The target is a BolA family protein from Dictyostelia, the social amoebae, or possibly one domain of it.

Target sequence: MVITTQILESRLKETFKDEKDKITIEDLSGGCGAKFQIIIGSDQFTGLGLLERHRLVNNLISDFMNDIHAVQLKTWTLSQYDEKIKQL

Starting binder, a 73-residue minibinder: DEEELEKILEKLEKLLERGDEKEIDEYLEKNGFARIEKTEENYYSYPYKKDGKLKFIVMVNLKEKELSLMWFN

Co-folded model of the target and the binder:
Amino acid sequence: MVITTQILESRLKETFKDEKDKITIEDLSGGCGAKFQIIIGSDQFTGLGLLERHRLVNNLISDFMNDIHAVQLKTWTLSQYDEKIKQL
Amino acid sequence: DEEELEKILEKLEKLLERGDEKEIDEYLEKNGFARIEKTEENYYSYPYKKDGKLKFIVMVNLKEKELSLMWFN
């Protein structure tokens, strides 16, 4: 099964349910589903260390990792997201 | 040591927000990040290994002043 950005987004929305939460996903493999960039903005990350934030997200998608080669994660608070996304 | 890495990353995130590239560069070198030279990008990387196995790579983009983690199958 080819993993798509829509599949990953649907899975992440099960945890990042707040209407303020932001999820941005890009397939870095030209649509082959081998490599993704995932950016999540949420206040659920407040009070968590950077490694804890990334582990939280990685655990949510771990069952897809058998079909994916690599994932680049960016885990931002909502204030960080608002600031940093403008630079993309 | 994961706990020590967490502290290093906490300070790094603050330094990235300040945006002083010289300060960021010196901090990364002091803390064992390896510079990766590319034509249009300046990256540092820190491969984190546990029990001899690569767990993830911390990537710092100096141009974008941004931190990310690469997780691999």

The site spans a helical face of the target, from Leu50 to Asn58, and a neighbouring strand, from Ala70 to Trp76. The binder meets them with its first helix and third strand. Every structure and binding effect here is computed, not measured. Each variant carries substitutions in the template, the best binder so far.

What would you expect from Leu9→Phe/Phe56→Gly/Glu64→Asp/Phe72→Lys? Leu9 touches the target's Leu50 and Leu51, Phe56 its Leu51 and Phe72 its Ala70, while Glu64 grazes its Gln87.

Result: Expect much weaker binding. Phe9 keeps both leucine contacts, but the other three new residues make no lasting contact. Stripping away two aromatic rings probably costs hydrophobic burial.

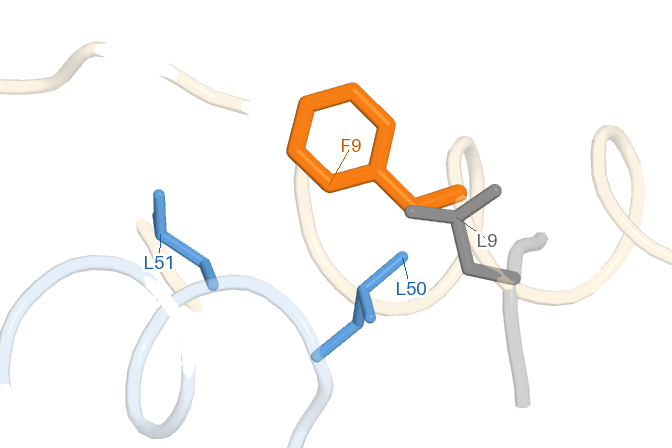
Leu9→Phe beside target Leu50 and Leu51, with the old side chain gray, the new one orange and target residues blue. In every panel, a dashed line is a polar contact in that particular model; only those that persist from model to model count as bonds in the text.

Can Glu64→Thr/Leu69→Tyr out-bind the template? Glu64 only skims the target's Gln87, whereas Leu69 rests against target His54 and shares a backbone hydrogen bond with target Leu73.

Result: No, it is predicted to fall far short. No reliable binding arrangement emerges. Tyrosine may be too bulky for the space between the target's helix and strand.

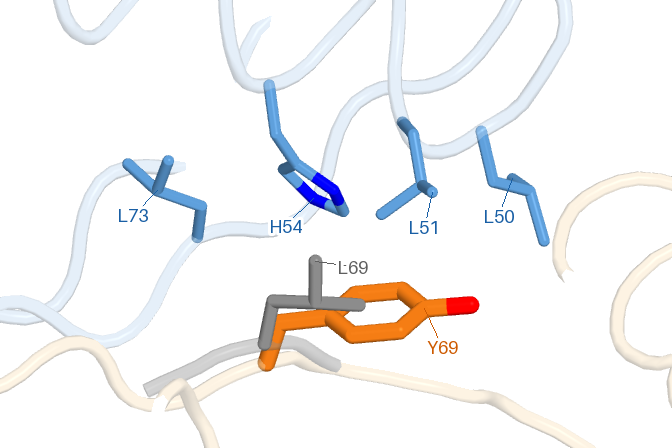
Leu69→Tyr with target Leu50, Leu51, His54 and Leu73.

How does Glu2→Arg/Leu5→Gln affect the bound state? In the binder's first helix, Glu2 forms a salt bridge with target Arg55 and Leu5 leans on target Leu51.

Result: The modelled complex is greatly destabilised, and the binder's placement becomes uncertain. Setting arginine against arginine could hurt, as could giving a hydrophobic leucine a polar neighbour.

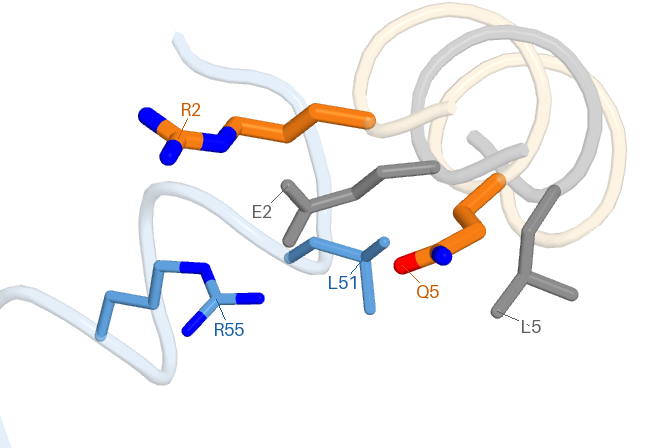
Glu2→Arg/Leu5→Gln laid onto the template's pose, near target Leu51 and Arg55.

Which way does binding move with Glu2→Lys/Met70→Pro? Glu2 pairs with the target's Arg55, and Met70 lies across its Val71 and Gln72.

Result: Sharply downward, by prediction, with no trustworthy docked structure. Lysine reverses a favourable charge, and proline, lacking a backbone NH, probably distorts the binder's contact strand.

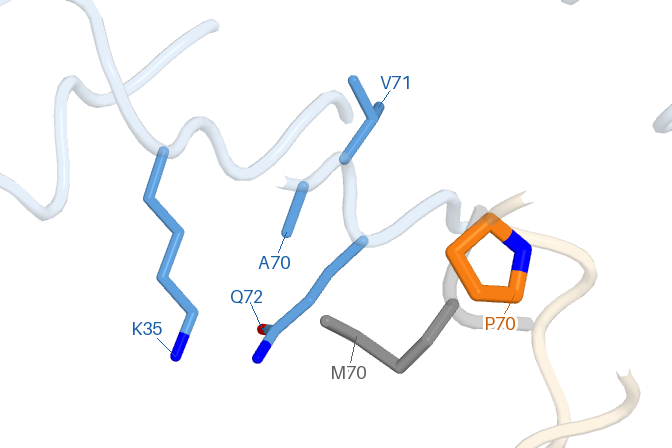
Met70→Pro with target Lys35, Ala70, Val71 and Gln72.

What should Glu64→Ile/Trp71→Phe do? Glu64 brushes the target's Gln87. Trp71 touches target His54, Arg55, Asn58 and Leu73, and its backbone hydrogen-bonds to target Val71.

Result: Expect stronger binding, and this variant becomes the template. Ile64 settles against Gln87, while Phe71 retains His54, Leu73 and the backbone bond. The smaller ring touches fewer residues but may fit more comfortably; the firmer contact at 64 could equally be responsible.

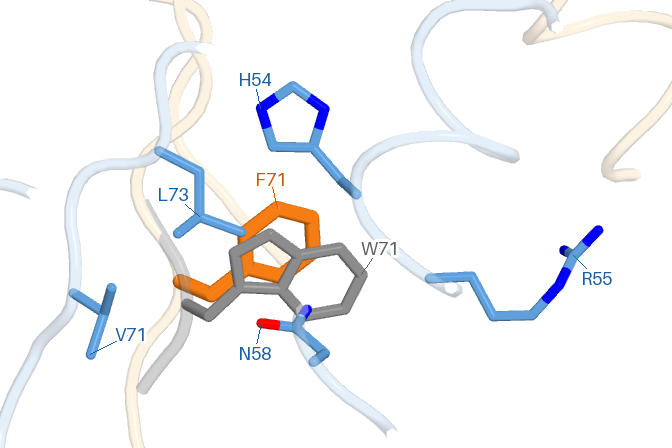
Trp71→Phe among target His54, Arg55, Asn58, Val71 and Leu73.

Can Glu6→Asp/Phe56→Val/Glu66→Val/Phe71→Leu beat the new template? Glu6 hydrogen-bonds to the target backbone from Gly49 to Leu51, and Phe56 touches target Leu51. Glu66 forms a salt bridge with target Lys74, and Phe71 meets target His54 and Leu73.

Result: No, predicted binding is far weaker. Asp6 keeps most of the backbone bonding and Leu71 reaches additional residues, but Val56 loses Leu51 and Val66 cannot pair with Lys74. Those losses, or the missing ring at 71, may explain the drop.

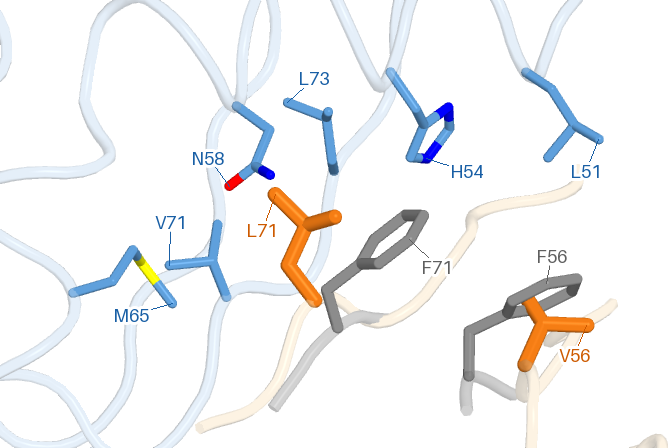
Phe71→Leu and Phe56→Val with target Leu51, His54, Asn58, Met65, Val71 and Leu73.

What is the impact of Ile64→Thr/Leu67→Met on the complex? Ile64 sits against the target's Gln87, and Leu67 against its Leu50.

Result: The bound state is predicted to be destabilised. Both contacts survive, though the binder's Glu66 slips off target Trp76. Threonine offers less hydrophobic surface than isoleucine, but the contacts give no clear explanation.

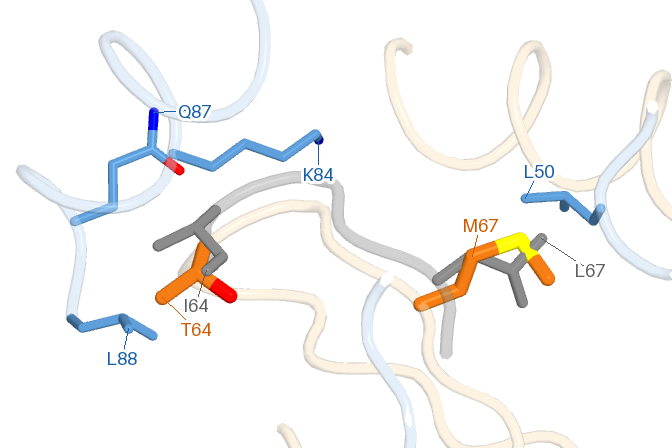
Ile64→Thr/Leu67→Met near target Leu50, Lys84, Gln87 and Leu88.

In which direction does Glu6→Arg/Phe72→Tyr shift binding? Glu6 bonds to the target backbone around Leu50, close to the like-charged target Glu52. Phe72 covers target Ala70.

Result: Downward, as computed. Tyr72 keeps Ala70, while Arg6 touches Glu52 and gives up the backbone bonds. Backbone NH groups at the start of a helix welcome a carboxylate, and that capping probably outweighs the nearby repulsion.

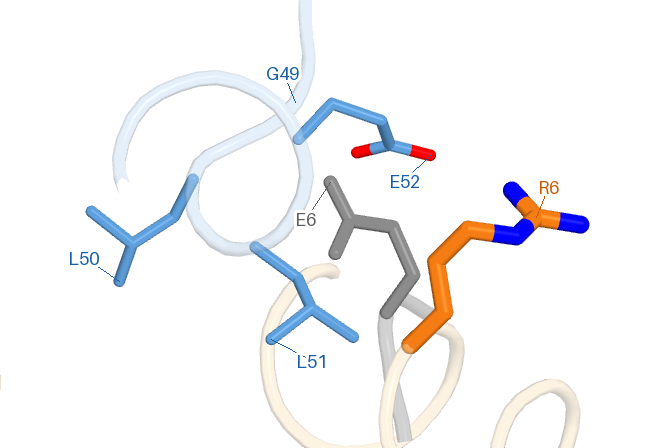
Glu6→Arg beside target Gly49, Leu50, Leu51 and Glu52.

What would you anticipate from Glu2→Lys/Leu5→Ile/Ile64→Leu/Phe71→Ile? Glu2 pairs with the target's Arg55, Leu5 touches its Leu51, Ile64 its Gln87, and Phe71 its His54 and Leu73.

Result: Expect weaker binding. Lys2 faces a like charge, and Ile5 and Leu64 hardly reach their partners. Ile71 trades His54 and Leu73 for target Asn58, Met65 and Val71. Repulsion and looser packing could both contribute.

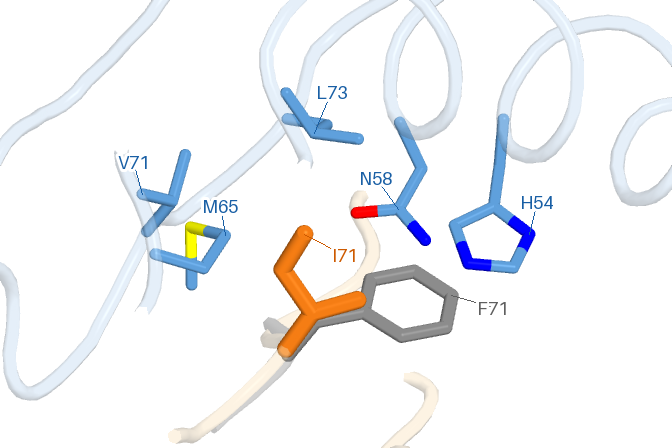
Phe71→Ile with target His54, Asn58, Met65, Val71 and Leu73.

Can Glu2→Gln/Leu5→Val/Glu6→Gln/Phe71→His outdo the template? The two glutamates engage the target's Arg55 and the backbone around its Leu50. Leu5 meets target Leu51, and Phe71 target His54 and Leu73.

Result: No, it falls far behind in the prediction. Gln2 hydrogen-bonds to Arg55 without a charge pair, Gln6 loses the backbone bonds, and Val5 loses Leu51. His71 keeps only its backbone bond, suggesting that a polar ring is a poor stand-in for phenylalanine.

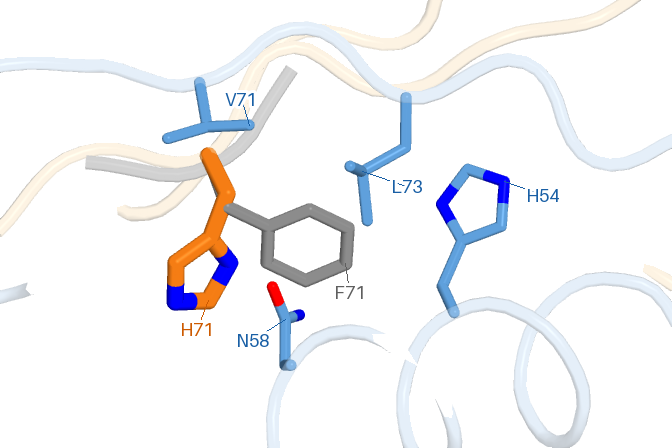
Phe71→His with target His54, Asn58, Val71 and Leu73.

How does the bound state respond to Met59→His/Leu69→Tyr? In this template, Met59 touches the target's Gln72, and Leu69 nestles against its Leu50 and His54.

Result: It is predicted to be heavily destabilised. His59 only grazes Gln72, Tyr69 loses His54, and the binder's Leu67 comes off Leu50. As with the earlier tyrosine, a large ring seems to fit badly here, though it has never been tried alone.

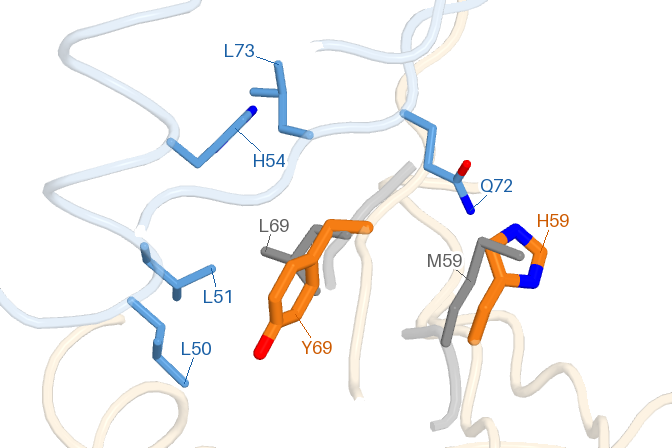
Leu69→Tyr/Met59→His with target Leu50, Leu51, His54, Gln72 and Leu73.

Does Leu5→Glu/Leu69→Lys move binding up or down? Leu5 covers the target's Leu51, and Leu69 its Leu50 and His54.

Result: Steeply down in the model, which yields no dependable complex. Both substitutions put a charge against a hydrophobic patch, where shedding water is likely to be costly.

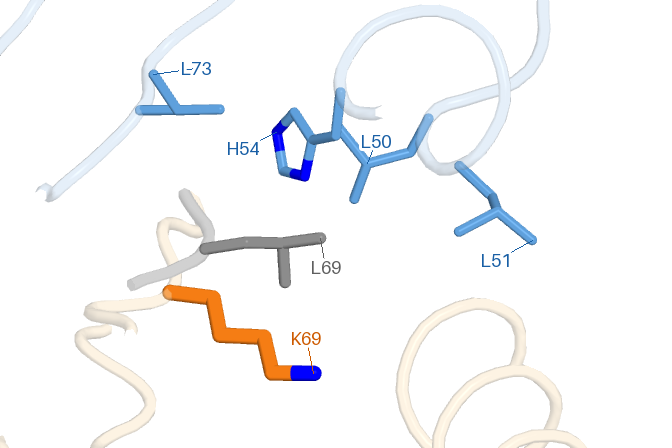
Leu69→Lys with target Leu50, Leu51, His54 and Leu73.

What would you expect of Glu2→Asp/Phe72→Val? Glu2 makes the salt bridge to target Arg55, and Phe72 rests on target Ala70.

Result: Expect stronger binding, so this becomes the template. Asp2 keeps the salt bridge and adds contact with target Leu51, while Val72 just brushes target His69 and Ala70. The shorter acid may fit more snugly, or valine may help through its preference for strands.

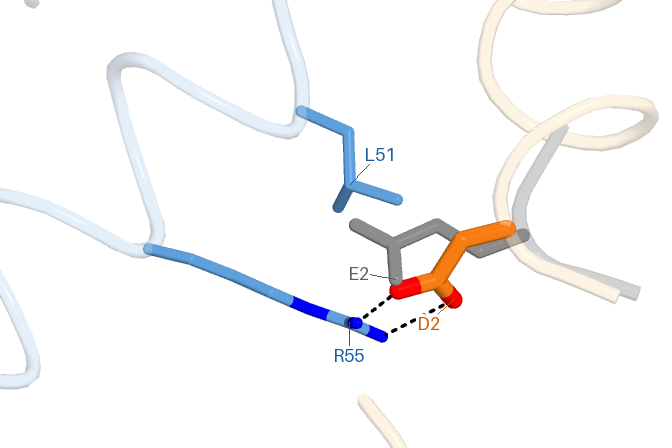
Glu2→Asp beside target Leu51 and Arg55.

Can Leu69→Thr/Val72→Ser bind better still? Leu69 lies against the target's Leu50 and His54, and Val72 lightly touches its His69 and Ala70.

Result: No, it is predicted to fall short. Thr69 keeps both contacts and even hydrogen-bonds to His54, and Ser72 sits against Ala70. The new bond may not repay the loss of hydrophobic bulk.

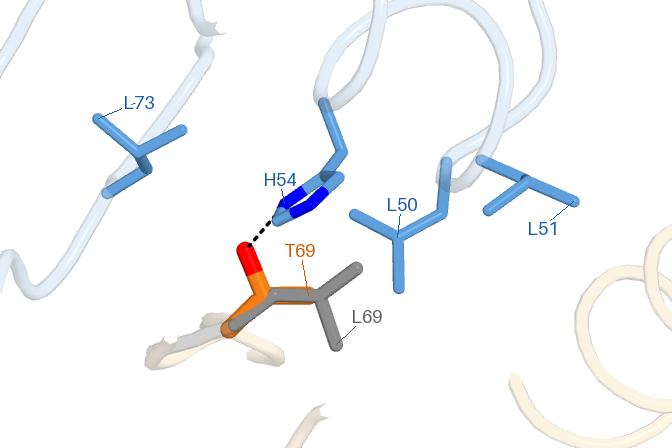
Leu69→Thr with target Leu50, Leu51, His54 and Leu73.

How would you describe the effect of Leu9→Phe/Met70→Glu on the complex? Leu9 touches the target's Leu50 and Leu51, while Met70 now spans its Lys35, Ala70 and Gln72.

Result: The modelled bound state is stabilised, and both substitutions join the template. Phe9 keeps the two leucines. Glu70 forms a salt bridge with Lys35 and a hydrogen bond with Gln72, as does the binder's Glu40. This polar pairing plausibly helps, though Phe9 may contribute too. Its presence in the first variant evidently did not doom that design by itself.

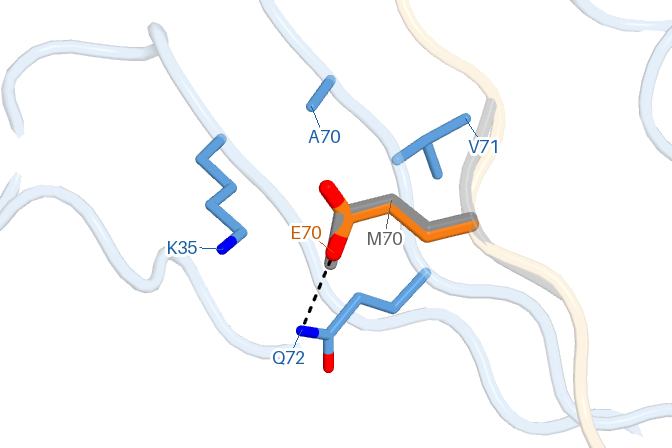
Met70→Glu with target Lys35, Ala70, Val71 and Gln72.

Which way does Glu6→Asp/Arg35→Glu take binding? Glu6 bonds to the target backbone from Leu50 to Glu52, while the binder's Arg35, in a loop, has no lasting target contact.

Result: Downward, by prediction. Asp6 preserves the bonds and Glu35 stays clear of the target, but the binder's Glu40 lets go of target Lys35 and Gln72. The charge reversal may act indirectly; the contacts leave the cause unclear.

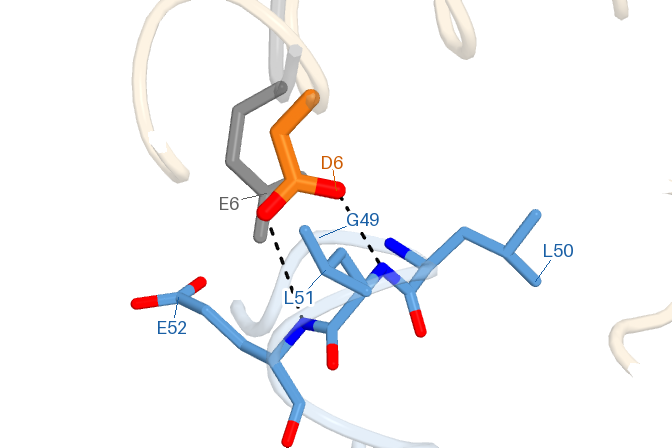
Glu6→Asp beside target Gly49, Leu50, Leu51 and Glu52.

What would you expect from Glu6→Asp/Lys55→Glu/Asn61→Asp/Leu69→Met? Glu6 caps the target's helix, and Leu69 touches target Leu50 and His54. The binder's Lys55 and Asn61 make no persistent contact.

Result: Expect stronger binding, and all four are kept. Asp6 holds the cap, Glu55 and Asp61 remain off the interface, and Met69 reaches target Leu51 as well as Leu50 and His54. Flexible methionine may fill this space better, although no variant isolates it. The binder's Glu40 loses its partners here too, so that loss alone is unlikely to explain the previous drop.

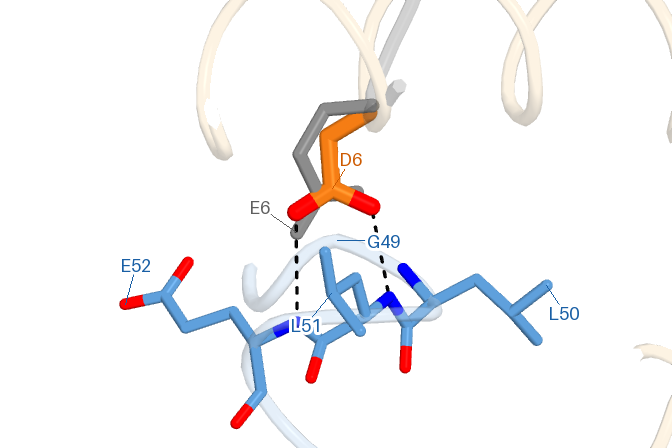
Glu6→Asp with target Gly49, Leu50, Leu51 and Glu52.

This last variant is the best overall, with a confidently modelled interface and far better predicted binding than the starting design.

Final binder: DDEELDKIFEKLEKLLERGDEKEIDEYLEKNGFARIEKTEENYYSYPYKKDGKLEFIVMVDLKIKELSMEFVN

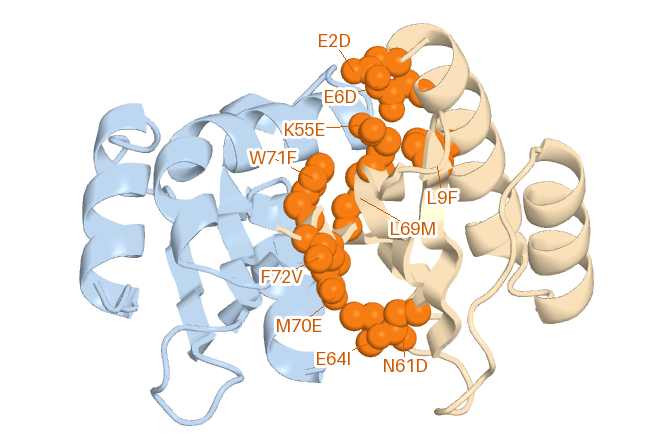
The final complex, target pale blue and binder pale orange, with side chains that differ from the start as orange spheres.

So what does this target want? The predictions favour a hydrophobic cover over its Leu50 and Leu51, supplied by the binder's Leu5, Phe9, Phe56, Leu67 and Met69. They also favour an intact third strand, with the backbones of binder residues 69 and 71 bonded to target Leu73 and Val71. Methionine or leucine suits 69, phenylalanine suits 71 beside target His54, and isoleucine suits 64 beside target Gln87.

Around that core, the predictions favour acids: binder position 2 for target Arg55, 66 for target Lys74 and 70 for target Lys35, plus aspartate or glutamate at 6 to cap the target's helix. Because substitutions always came in groups, individual preferences remain inferences. The choices to avoid appear to be positive charge at 2 or 6, polar residues at 5, small ones at 56, tyrosine or polar residues at 69, and proline in the contact strand.